Researcher: The target is a MafI family immunity protein from Gammaproteobacteria, possibly a single domain of it. Its sequence is: MDILKINYISEADVTLFDIRLSESEVIIYADCLNYVLSHLSDEQIYEKTECSNQKELSHYLEDLKTLIKSMEHKSYLPDRYKDL

The starting design is a 93-residue minibinder: SAIEALLKRLKRAVGNVMSEYLPVVSRKGVTAEEIEEAIRAAEDQLEITEEVIRIIEEFAEDPEDKAKYLRKAKKDQERLLNLIVLLKLKQAQ

Where does it sit on the target?

Modeller: Binder helices 1 and 3 lie against an acidic stretch of helix and loop that includes target Y46, E50, E56, H59, Y60 and D63. Helix 3 also reaches target V14 and L16 on a strand. Every structure and binding outcome here comes from computed models of the complex, with nothing measured.

Researcher: Would S26D in the binder be a gain or a loss for binding?

Modeller: A large predicted loss. S26, on helix 1, hydrogen bonds to target D63, and with aspartate there the binder cannot be placed reliably. Repulsion between neighbouring carboxylates is a plausible cause. The starting design remains the parent, the best design so far and the basis for the next mutant.

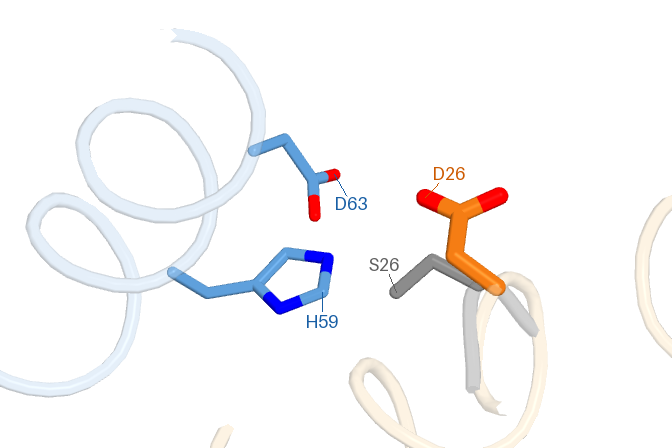
S26D overlaid on the parent's pose, with the old side chain gray, the new one orange and target H59 and D63 blue. Throughout, dashed lines are the polar contacts of just the one model drawn; the text goes by what most predictions agree on, which may be fewer bonds.

Researcher: Give me a call on M18R: keep, cut, or indifferent?

Modeller: Cut; predicted binding worsens. M18, on helix 1, rests against target E56. Arginine might seem a natural partner for that glutamate, but the mutant has no dependable binding arrangement. Methionine's flexible, nonpolar chain may suit the space better than a charged one.

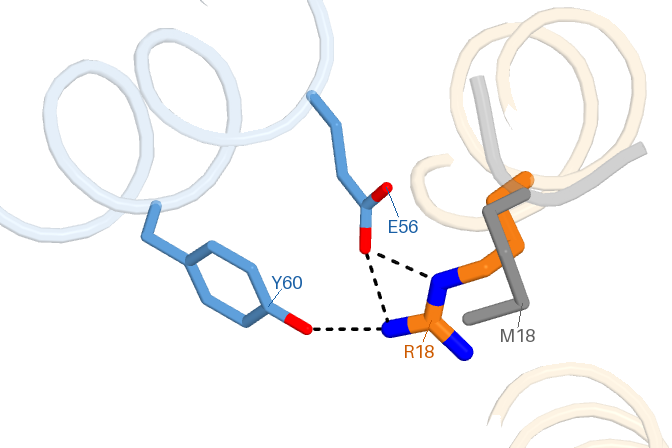
M18R, shown with target E56 and Y60.

Researcher: What is the impact of V14A+D76G on binding strength?

Modeller: Predicted strength is essentially unaffected, and the parent stays. Binder V14, on helix 1, only grazes target S52, while D76, on helix 3, hydrogen bonds to target Y46. Neither replacement holds a steady contact. Binder K75 gains a salt bridge to target E50 but loses its bond to the T49 backbone, and binder R79 stops packing against E50. These changes may offset each other.

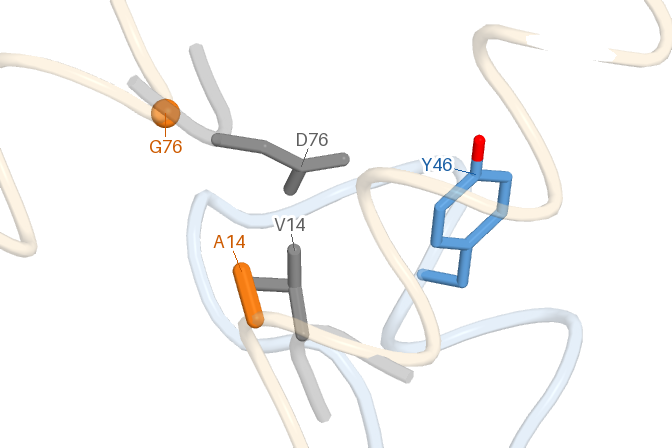
V14A+D76G, shown with target Y46.

Researcher: Following M18K, how does the binder compare with the parent?

Modeller: It is predicted to bind worse, so methionine stays. The parent's packing against target E56 gives way to an uncertain placement of the whole binder. As with arginine, a nearby acid is apparently not enough to make a positive charge useful.

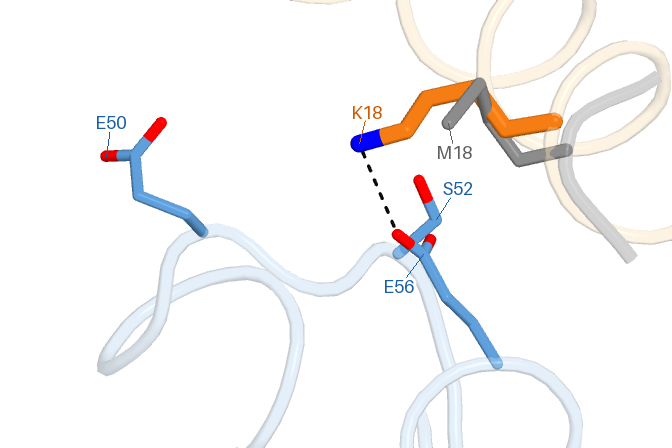
M18K, shown with target E50, S52 and E56.

Researcher: What's K11W likely to do to binding?

Modeller: Enhance it, by prediction, and this mutant becomes the parent. Lysine at this helix 1 position lies against target Y46. Tryptophan keeps that contact, spreads onto target D42, E43 and S52, and hydrogen bonds to the S52 backbone. Its broad ring probably covers surface that a slender lysine cannot, while offering an NH donor.

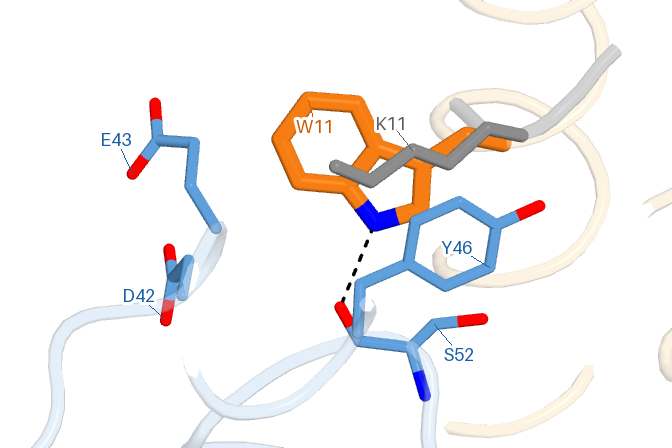
K11W, shown with target D42, E43, Y46 and S52.

Researcher: Would R79M+L81G be a gain or a loss?

Modeller: A large loss in predicted binding, so both are dropped. On helix 3, R79 forms a salt bridge with target E56, hydrogen bonds to S52 and the E50 backbone, and packs against E50 and C51. Binder L81 only brushes target A12 and V14. The mutant yields no trustworthy complex. Methionine removes the charge and hydrogen bond donors, and glycine may loosen the helix, but their effects cannot be separated here.

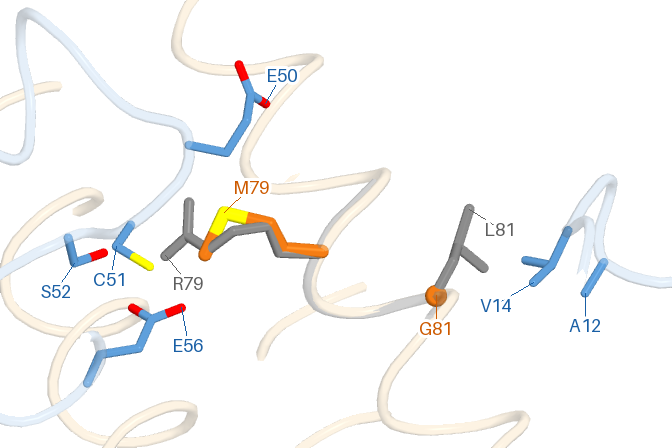
R79M+L81G overlaid on the parent's pose, with target A12, V14, E50, C51, S52 and E56.

Researcher: Your call on G15Q: keep, cut, or indifferent?

Modeller: Cut; modelled binding worsens sharply. G15, on helix 1, makes only glancing contact with target S52 and N53, and with glutamine the binder finds no convincing position. Glycine probably lets the helix approach this loop closely, leaving little room for a long side chain.

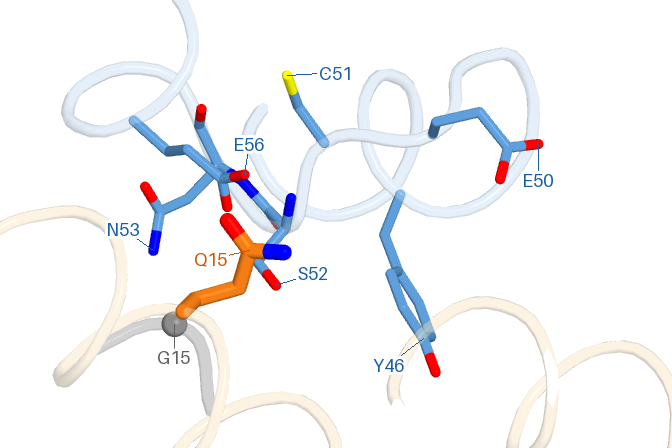
G15Q overlaid on the parent's pose, with target Y46, E50, C51, S52, N53 and E56.

Researcher: How does S26K affect binding strength?

Modeller: Predicted strength decreases, so serine stays. Its hydrogen bond to target D63 becomes a salt bridge from lysine. That looks attractive, and the contacts alone don't explain the decline. Restraining a long side chain and stripping water from its charge may cost more than the pairing returns.

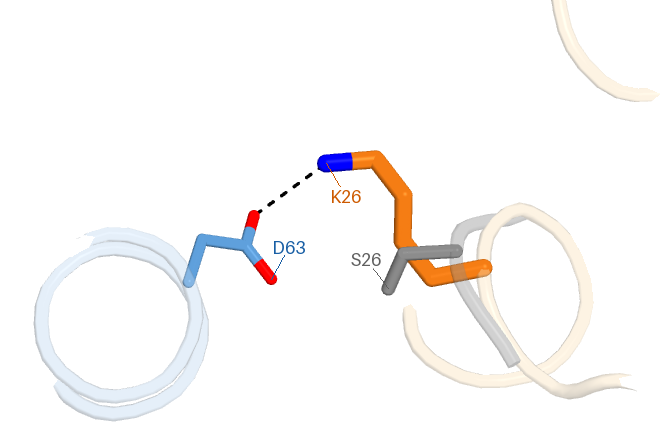
S26K, shown with target D63.

Researcher: Following L81F, how does the binder compare with the parent?

Modeller: It is expected to bind worse, and the mutation is set aside. Leucine skims target A12 and V14, whereas phenylalanine makes no lasting contact. The rigid ring may fit this edge poorly, although so small a contact change is a thin explanation.

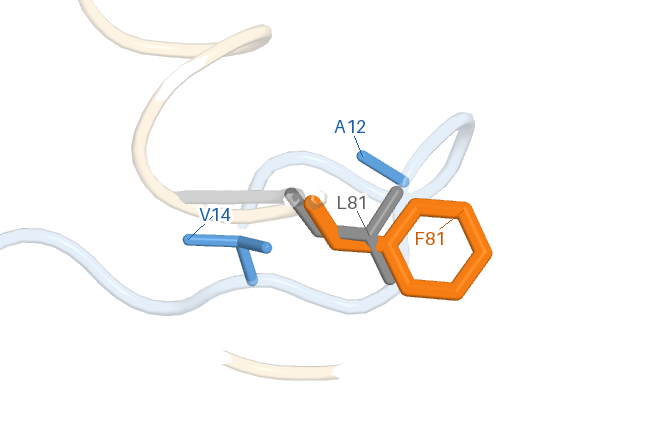
L81F, shown with target A12 and V14.

Researcher: What's S19A likely to do?

Modeller: Diminish binding, according to the prediction, so the parent stands. In that parent, S19 on helix 1 hydrogen bonds to target N53 and leans on K55. Alanine retains the packing but has no hydroxyl for the bond, and binder D76 also loses its bond to target Y46. This suggests a polar group is useful at position 19.

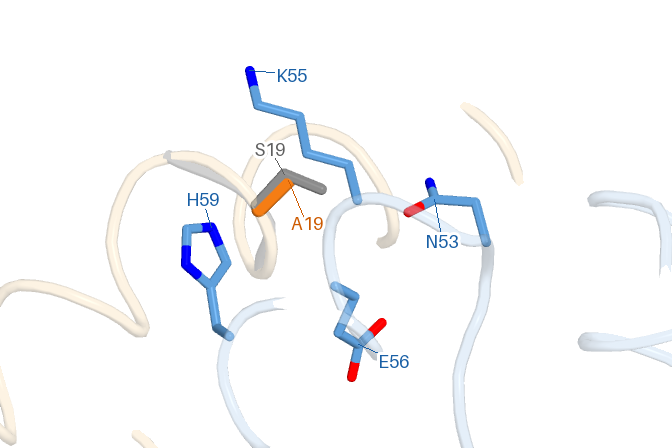
S19A, shown with target N53, K55, E56 and H59.

Researcher: Would S19N+L81K be a gain or a loss?

Modeller: A predicted gain, and both mutations join K11W in the parent. N19 keeps serine's contacts with target N53 and K55 and adds a hydrogen bond to the E56 backbone. K81, like leucine, hardly reaches target A12 and V14. Binder S26 gains a bond to target H59. Binder R79 gains one to target Y60, while losing its bonds to S52 and the E50 backbone and its packing against C51. Asparagine's longer reach may help, as may lysine's charge near an acidic target, but neither mutation appears alone.

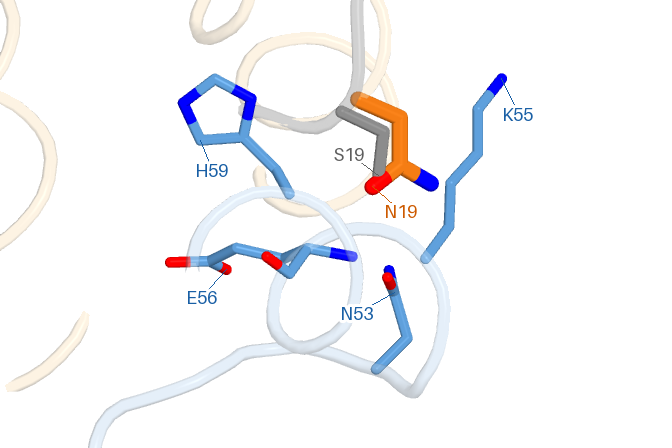
S19N, shown with target N53, K55, E56 and H59.

Researcher: Keep, cut, or indifferent on D76H?

Modeller: Indifferent; computed binding is about flat, and aspartate stays. Histidine preserves the hydrogen bond to target Y46 and adds packing against it. Since the earlier mutant carrying glycine here also holds level, this position seems fairly tolerant.

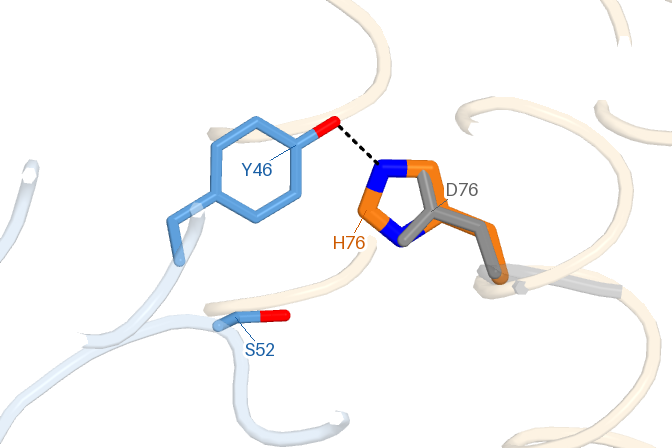
D76H, shown with target Y46 and S52.

Researcher: Identify the impact of K75E on binding strength.

Modeller: Predicted strength decreases greatly, so lysine is retained. K75, on helix 3, hydrogen bonds to the backbone of target Y46 and T49 and lies against Y46 and E50. With glutamate, no reliable arrangement emerges. A carboxylate cannot donate hydrogen bonds to backbone carbonyls, and target E50 probably repels it too.

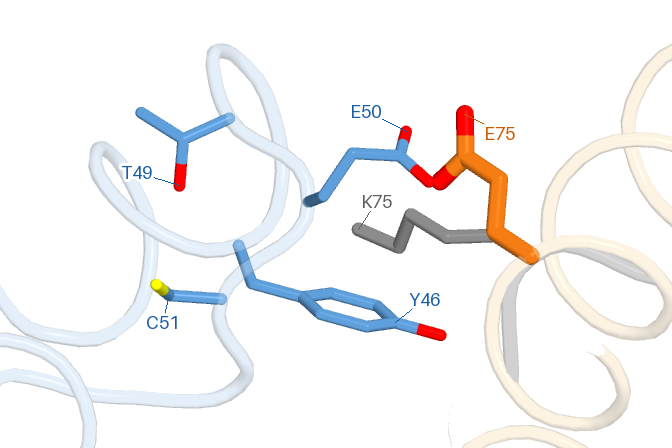
K75E overlaid on the parent's pose, with target Y46, T49, E50 and C51.

Researcher: Following R79K, how does the binder compare with the parent?

Modeller: It is predicted to bind better and becomes the parent. Arginine packs against target E50, hydrogen bonds to Y60 and forms a salt bridge with E56. Lysine keeps the bridge and exchanges the other contacts for packing against E56 and bonds to S52 and the E50 backbone. Binder N19 loses its bond to target N53. Lysine's compact tip may fit this loop better while preserving the charge that methionine lacks.

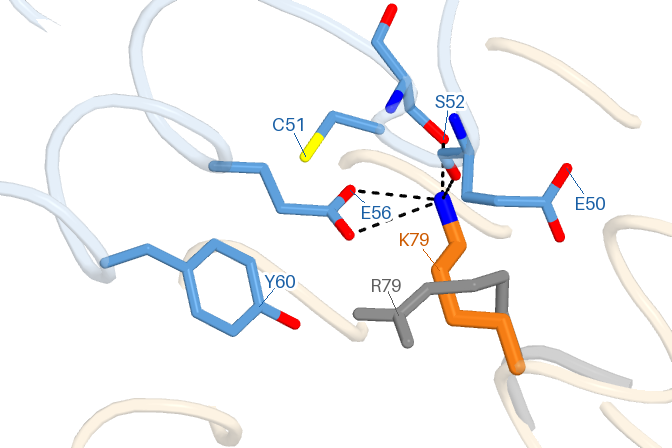
R79K, shown with target E50, C51, S52, E56 and Y60.

Researcher: What's S26R+D76I likely to do to binding?

Modeller: Diminish it greatly in the models, so neither is kept. R26 packs against target D63 and forms a salt bridge with it, replacing serine's hydrogen bonds to H59 and D63. I76 loses the bond to target Y46 and scarcely meets it. Packing also disappears between binder K75 and target Y46, and between binder K79 and target E56. The result echoes S26K, but isoleucine may share the blame.

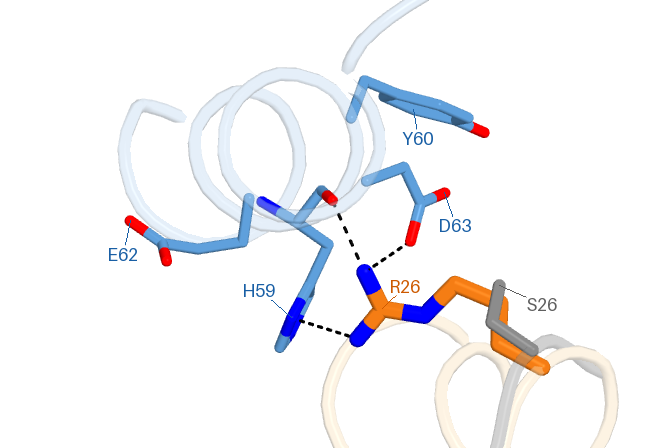
S26R, shown with target H59, Y60, E62 and D63.

Researcher: Would M18H be a gain or a loss?

Modeller: A predicted loss, leaving the parent unchanged. Histidine rests against target E56 as methionine does. Binder N19 regains its bond to target N53, and binder L22 picks up packing against E56 as binder K79 loses it. These exchanges don't clearly explain the result, though arginine, lysine and histidine are all more polar than methionine, and all fare worse.

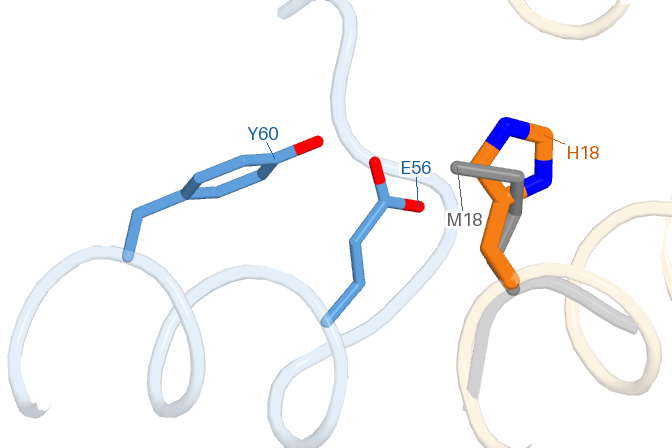
M18H, shown with target E56 and Y60.

Researcher: Which design comes out best overall?

Modeller: The one carrying K11W+S19N+R79K+L81K. Its predicted binding is far better than the starting design's, and its interface is modelled with confidence. Its sequence is: SAIEALLKRLWRAVGNVMNEYLPVVSRKGVTAEEIEEAIRAAEDQLEITEEVIRIIEEFAEDPEDKAKYLRKAKKDQEKLKNLIVLLKLKQAQ

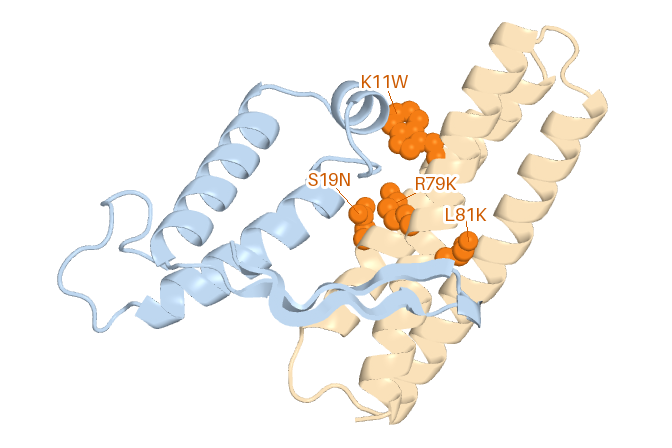
The whole final complex, with the target pale blue, the binder pale orange and the side chains that differ from the start as orange spheres.

Researcher: What does this target want from a binder?

Modeller: On helix 1, the predictions favor a broad aromatic at position 11, with tryptophan covering target D42, E43, Y46 and S52. They favor glycine at 15 and methionine at 18, against target E56. Modest, neutral polar side chains suit 19 and 26: asparagine reaches the target's E56 backbone, and serine bonds to its H59 and D63.

On helix 3, they favor lysines at 75 and 79, where positive tips meet the target's backbone around Y46 to E50 and its E56 carboxylate. Position 76 seems more forgiving, and 81 makes little contact, although phenylalanine there is unfavorable. Binder L22 and P23 pack around target H59, and binder N82 and V85 against the strand carrying target V14, but no mutant probes them.

The predictions argue against acids at 26 or 75, a long side chain at 15, basic residues or histidine at 18, alanine at 19, and probably losing the charge at 79. Although the site is acidic, they favor positive charge only in particular places: lysine at 26 forms a salt bridge and is still expected to bind worse than serine.